# Mutational analysis of a minibinder against a putative restriction endonuclease domain

The starting design is a 63-residue minibinder that lays two helices against a putative restriction endonuclease domain-containing protein from Pleomorphomonas.

Target sequence: MTRLAETPMSVEEFLRWQETQEERHELVDGRPRLMTGGTRAHRLISRNVLTFLHGALRGKPGQPMDEFAVVTAAGNIRYPDVLVDCGKGQLGDHLATGPTVVIEVASPTSLTTDYLQKPRDYASVPTISTYVILNQDIMRAAVLRRAGSELVLEGEAMGRHGLVDLPEIGVRLSLADVYEGLDLKE

Starting binder sequence: NSQKSKYLLLGLQILQEIWNYLERLDDDDDDDDDDDDDADERREAKRMVAEAMADTRRALAAQ

Predicted structure:
Amino acid sequence: MTRLAETPMSVEEFLRWQETQEERHELVDGRPRLMTGGTRAHRLISRNVLTFLHGALRGKPGQPMDEFAVVTAAGNIRYPDVLVDCGKGQLGDHLATGPTVVIEVASPTSLTTDYLQKPRDYASVPTISTYVILNQDIMRAAVLRRAGSELVLEGEAMGRHGLVDLPEIGVRLSLADVYEGLDLKE
Amino acid sequence: NSQKSKYLLLGLQILQEIWNYLERLDDDDDDDDDDDDDADERREAKRMVAEAMADTRRALAAQ
């Protein structure tokens, strides 16, 4: 434990602090955590998802965004690869106001966090009803859905014909679209 | 119910995959230049995975 860690950083303190930093961080248990850069695969998958959702949600409620902040009940700040915010917001906002769907592109180094820590964080945000974890190296999506106060694994989509239903935003996400251009093995 | 058991088994499969990845990292660290921070993080990750697997097995047994 470092001396500087005696007082956890609040959300407001983190947002001010983050504006002075060259590198992006998340806020986890009161401490900034450096966010690692993504691979080409990570960036392509995130872009494919964002592009699909942008087109699919045109004219509907819900704005798909990348690397936009979600604040949890414990005071963590997460920046999922893609989220859909159905809340009323202002253009100057730094935080999602009504996120409904959260999508993470997993790397080998993030798997423990994606499956064991983030479900609790995202479940603490009452508007989030679906959390999707996408693999980088195979065409696979794990789908966690709200069950009361928890997000629990309730589905898996595999292969180019796999589909992820997102009923709260009226969209069906095809893994063929998610993994377009990556030439992954089936 | 059988649907809950299906998803608990999928969860165990995913946890096993995470465990296997963490085991490969330990095998790749066969020299002594790895410092405490990385090894501590892997030990904590393994502990979290083992705990989650135990929890999932208990939930399966309760079905």

On binder helix 1, Tyr7 and Leu10 lie along the target strand from Leu153 to Glu156, and Glu17 forms a salt bridge with target Arg140. Binder Ile14, Leu15, Ile18 and Tyr21 cover a largely nonpolar helical surface made of target Pro108, Leu111, Tyr115 and Leu116. From binder helix 2, Ala45, Met48 and Val49 reach target Thr112, Leu116 and Gln117.

All structures, and all judgments of whether a mutation raises, lowers or preserves binding, are computed rather than measured. Each candidate is made from and compared with the baseline, the best design so far.

## 1. Ile14Val/Leu15Asn

The takeaway for Ile14Val/Leu15Asn is that predicted binding deteriorates sharply. In the baseline, binder Ile14 rests on target Tyr115 and binder Leu15 on target Leu116; the candidate cannot be placed reliably. Shortening one side chain and making its neighbour polar probably erodes the hydrophobic interface, though the two effects cannot be separated. Both mutations are dropped.

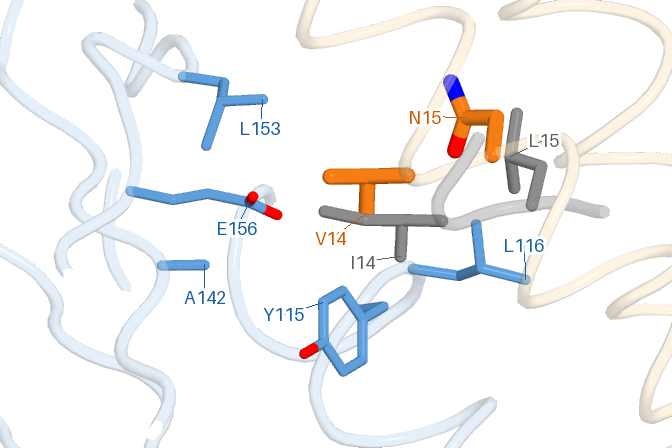
Ile14Val/Leu15Asn, with old side chains in gray, new ones in orange, and target residues including Tyr115 and Leu116 in blue. Here and below, any dashes link polar atoms that lie close in one sampled model; the text counts only contacts that most of the models share.

## 2. Leu10Arg/Val49Tyr

In the computational screen, Leu10Arg/Val49Tyr is predicted to weaken binding greatly. Binder Leu10 originally meets target Leu153 and Glu156, and binder Val49 meets target Leu116. Either larger replacement may crowd its site, but no dependable bound arrangement emerges to show this. The baseline stands.

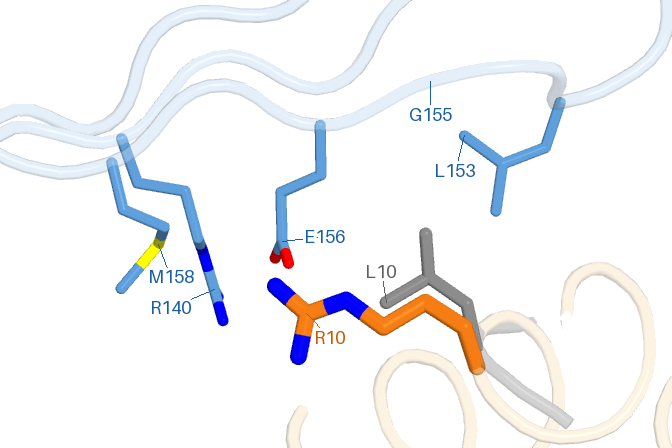
Leu10Arg, laid onto the earlier design's pose, with target Arg140, Leu153 and Glu156.

## 3. Ile14Leu/Ala52Trp

The modelled effect of Ile14Leu/Ala52Trp on binding is strongly negative. Leucine reshapes the side chain facing target Tyr115, while tryptophan puts a large ring where binder Ala52 only grazes target Leu116. Either could spoil the fit, and the candidate's placement is uncertain. Neither is kept.

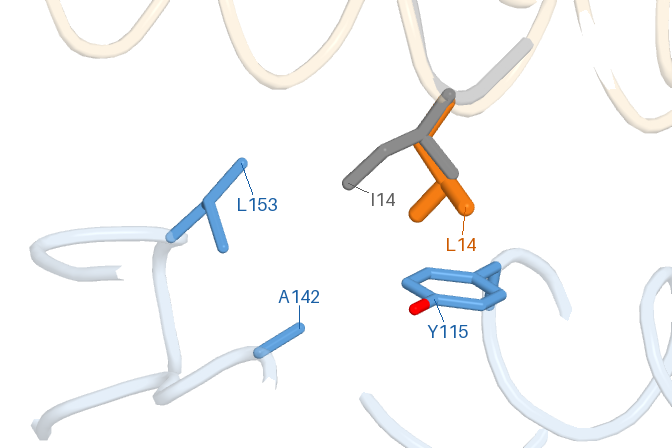
Ile14Leu, superimposed on the earlier design's pose, with target Tyr115, Ala142 and Leu153.

## 4. Leu10Tyr/Leu22Ile

If the binder acquires Leu10Tyr/Leu22Ile, the complex is expected to be much less stable. Binder Leu10 sits on the target strand, whereas binder Leu22 makes only marginal contact with target Thr112. The aromatic ring at position 10 is thus the likelier cause, although it is not tested alone and the model finds no convincing docking. The pair is discarded.

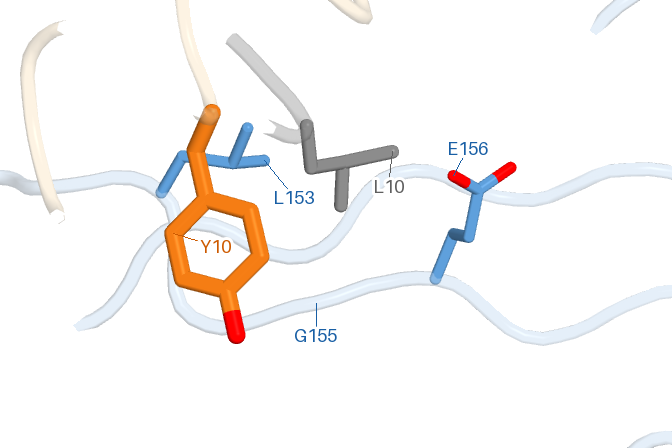
Leu10Tyr with target Leu153, Gly155 and Glu156.

## 5. Leu15Met

Introducing Leu15Met leaves predicted affinity about the same. Methionine preserves leucine's contact with target Leu116 and also reaches target Tyr115. A flexible nonpolar side chain appears acceptable here, but the added contact brings no clear benefit, and the baseline keeps Leu15.

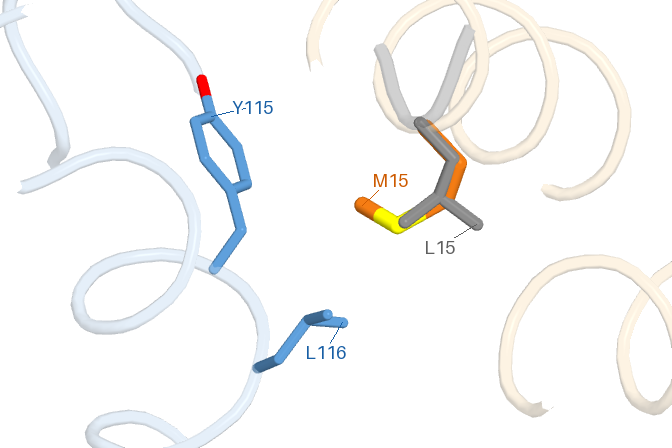
Leu15Met with target Tyr115 and Leu116.

## 6. Gln13Glu/Ile18Trp/Tyr21Met

Predicted affinity for the Gln13Glu/Ile18Trp/Tyr21Met candidate falls steeply. In the baseline, binder Gln13 brushes target Arg140, binder Ile18 lies against target Leu111 and Tyr115, and binder Tyr21 covers target Pro108. Glutamate might attract the arginine, but extra bulk at 18 or the missing ring at 21 could outweigh that. The modelled complex is too uncertain to tell, and all three mutations are dropped.

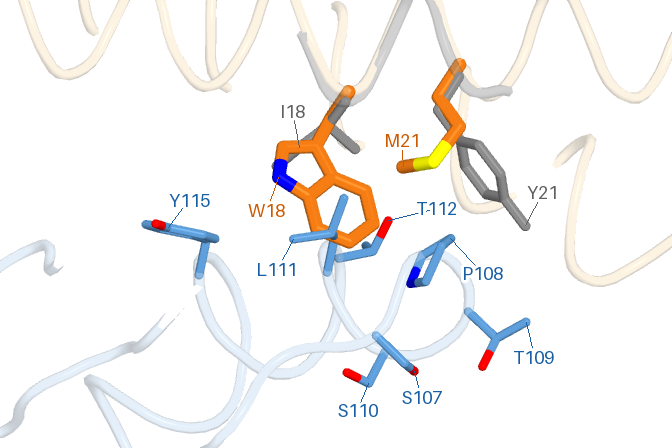
Ile18Trp/Tyr21Met, laid onto the earlier design's pose, with target Pro108, Leu111 and Tyr115.

## 7. Tyr21Trp

For Tyr21Trp, the takeaway is a large loss of predicted binding. Tyrosine lies against target Pro108, a common pairing of an aromatic ring with proline, whereas the tryptophan candidate has no well-defined placement. Aromatic character alone seems insufficient; ring size or the hydroxyl may matter. Tyr21 stays.

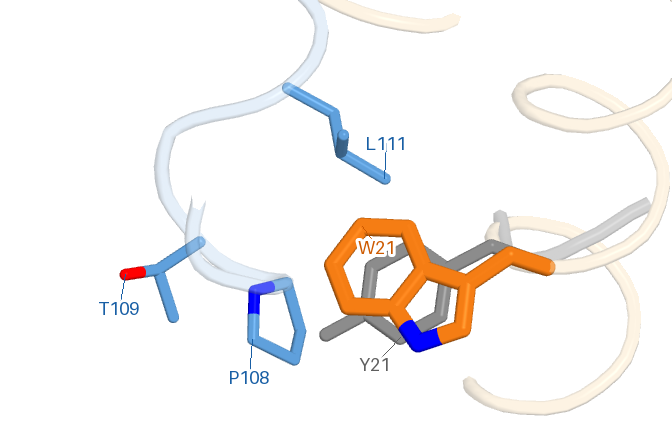
Tyr21Trp with target Pro108, Thr109 and Leu111.

## 8. Ile14Leu

Screened alone, Ile14Leu is predicted to weaken binding severely. Isoleucine contacts target Tyr115, but with leucine the model cannot settle on a bound position. The two residues are equal in size and differ in branching, which suggests a site sensitive to shape. This mutation could account for candidate 3 without any contribution from Ala52Trp. Ile14 is retained.

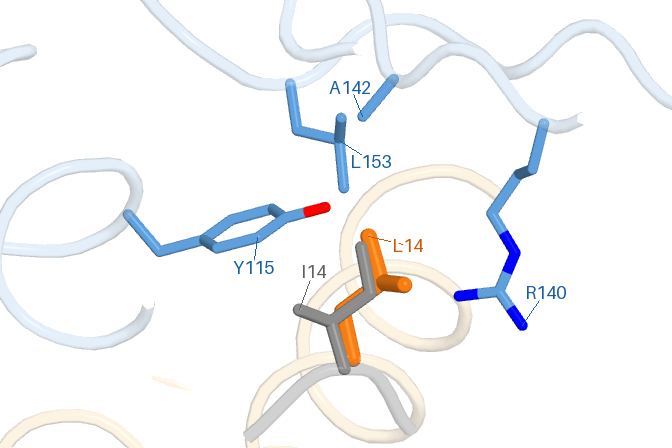
Ile14Leu with target Tyr115, Arg140, Ala142 and Leu153.

## 9. Ala45Asp/Glu51Gln

The computed effect of Ala45Asp/Glu51Gln on binding is positive. Binder Asp45 sits against target Thr112 as alanine did, position 51 has no persistent target contact in either form, and binder Met48 loses its contact with target Leu116. Aspartate may suit the polar threonine, but the contacts do not explain the gain or show which mutation supplies it. Both enter the baseline.

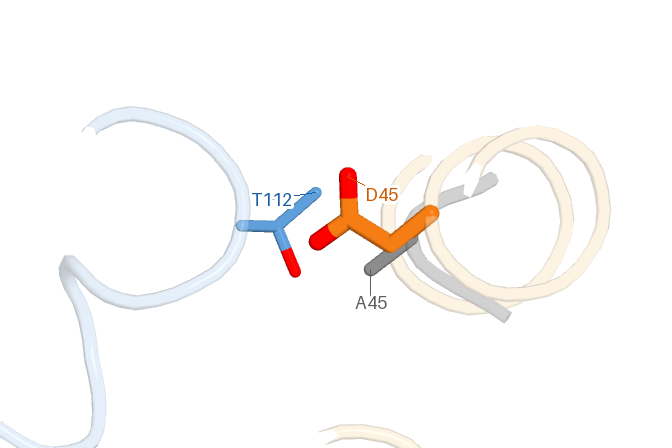
Ala45Asp with target Thr112.

## 10. Leu10Phe/Glu17Ala/Ile18Met

With Leu10Phe/Glu17Ala/Ile18Met, the complex is expected to be far less stable. Alanine cannot form the salt bridge to target Arg140, phenylalanine adds bulk beside target Leu153, and methionine replaces the branched side chain facing target Leu111 and Tyr115. Any of these could contribute, and the candidate yields no trustworthy bound structure. The baseline is unchanged.

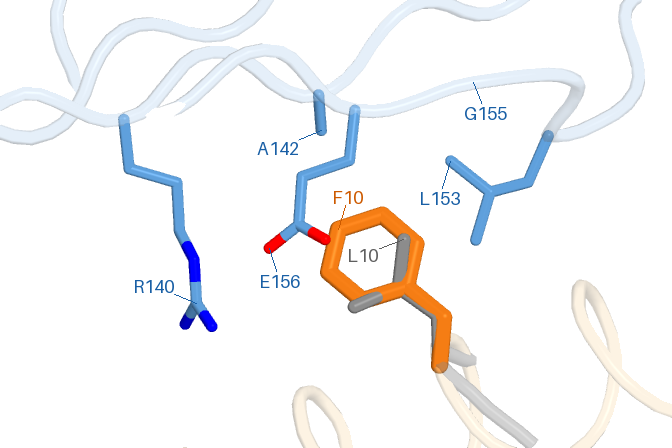
Leu10Phe with target Arg140, Leu153 and Glu156.

## 11. Gly11Phe

Introducing Gly11Phe increases predicted affinity. Glycine, lacking a side chain, hardly reaches target Leu153, whereas phenylalanine presses against it. The ring probably fills unused space over this nonpolar residue, and replacing glycine may also steady the binder helix. Phe11 is carried forward.

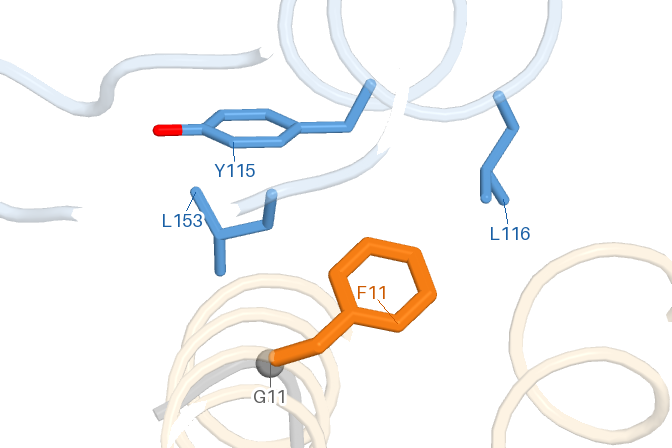
Gly11Phe with target Tyr115, Leu116 and Leu153.

## 12. Leu10Gln

Predicted affinity for the Leu10Gln candidate stays about the same. Leucine's close contact with target Leu153 and Glu156 gives way to glancing contact with those residues and Gly155. Tight packing at binder position 10 therefore seems dispensable, at least with Phe11 present. If the earlier replacements there did harm, bulk or charge is a plausible reason. The baseline keeps Leu10.

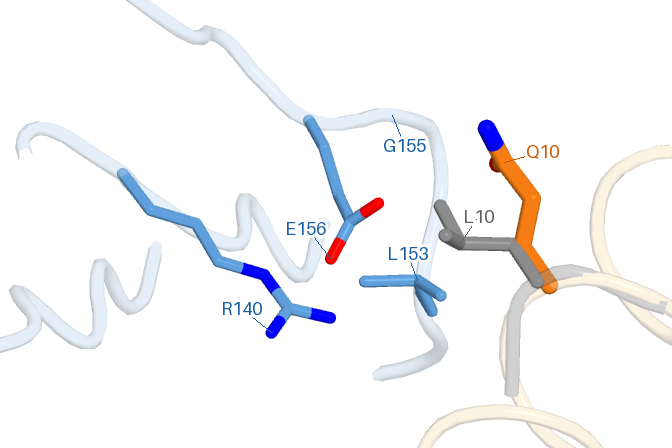
Leu10Gln with target Arg140, Leu153, Gly155 and Glu156.

## 13. Asp36Ala/Glu41Arg

The takeaway for Asp36Ala/Glu41Arg is that predicted binding holds steady. Neither of these helix 2 positions engages the target consistently before or after mutation, which probably explains why a sizeable shift in charge matters so little. The mutations are not adopted.

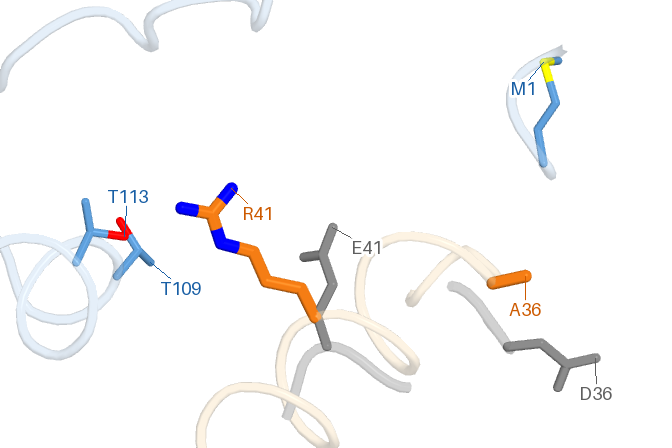
Asp36Ala/Glu41Arg with target Met1, Thr109 and Thr113.

## 14. Ser5Arg/Tyr7Gln/Leu25Ala

In the screen, Ser5Arg/Tyr7Gln/Leu25Ala is predicted to strengthen binding. Like tyrosine, binder Gln7 lies against target Glu154 and hydrogen-bonds to its backbone, but it gives up the contact with target Leu153. Binder positions 5 and 25 remain without lasting target contact.

Elsewhere, binder Leu10 gains contact with target Gly155, binder Ile14 with target Leu153, and binder Met48 with target Thr112. The slimmer glutamine may let the helices settle more closely, although no candidate isolates it. All three mutations join the baseline.

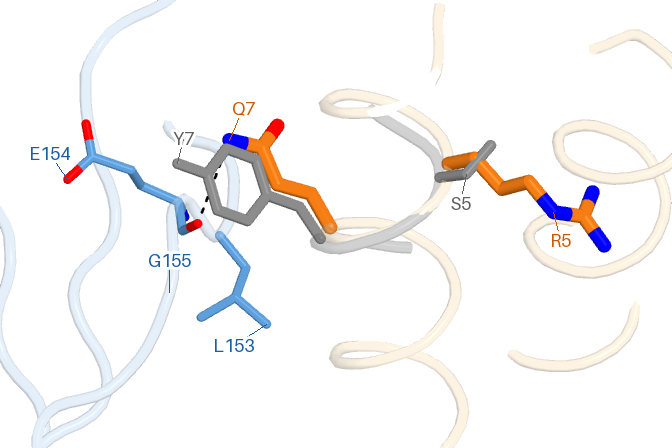
Ser5Arg/Tyr7Gln with target Leu153, Glu154 and Gly155.

## 15. Phe11His/Ile14Val/Val49Ala

The predicted effect of Phe11His/Ile14Val/Val49Ala on binding is strongly negative. Binder His11 only skims target Leu153, and binder Val14 keeps target Tyr115 but loses Leu153. Binder Ala49 scarcely reaches target Leu116, which also loses its contacts with binder Leu15 and Ala52.

Binder Met48 shifts from target Thr112 to Leu116, binder Tyr21 gains a hydrogen bond to the backbone of target Pro108, and binder Glu41 forms a salt bridge with target Arg33. These additions apparently cannot offset thinner packing over the target's leucines. The candidate is set aside.

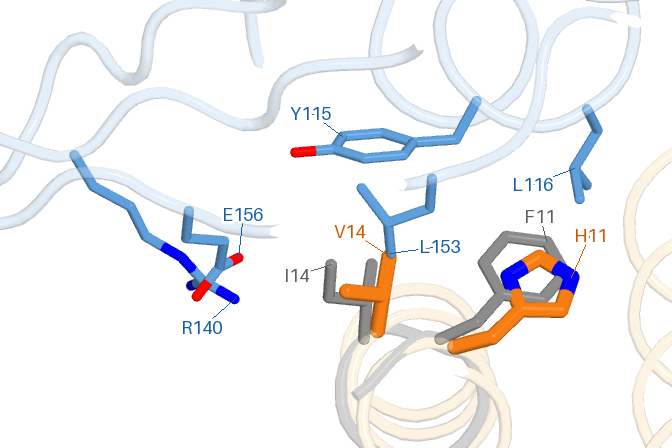
Phe11His/Ile14Val with target Tyr115, Leu116 and Leu153.

## Final design and target preferences

The best design overall is candidate 14, which carries Ser5Arg/Tyr7Gln/Gly11Phe/Leu25Ala/Ala45Asp/Glu51Gln. It is predicted to bind far better than the starting design, and its interface is modelled with confidence.

Final binder sequence: NSQKRKQLLLFLQILQEIWNYLERADDDDDDDDDDDDDADERREDKRMVAQAMADTRRALAAQ

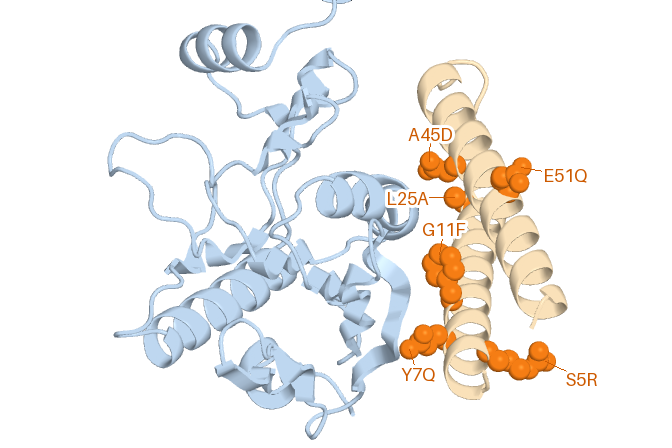
The final complex, with the target in pale blue, the binder in pale orange, and side chains that differ from the start as orange spheres.

The predictions favor close nonpolar coverage of target Leu111, Tyr115, Leu116 and Leu153, supplied by binder Phe11, Ile14, Leu15, Ile18, Val49 and Ala52, with Tyr21 over target Pro108. Single mutations give the clearest guidance: phenylalanine over glycine at 11, isoleucine over leucine at 14, tyrosine over tryptophan at 21, and either leucine or methionine at 15.

Around this core, the favored design pairs binder Glu17 with target Arg140, hydrogen-bonds binder Gln7 to the backbone of target Glu154, and sets binder Asp45 and Met48 against target Thr112. Binder position 10 accepts leucine or glutamine. On the less direct evidence of combined mutations, the predictions disfavor bulky replacements at binder positions 10, 18 and 49, and smaller or more polar side chains at 11, 14, 15 and 49.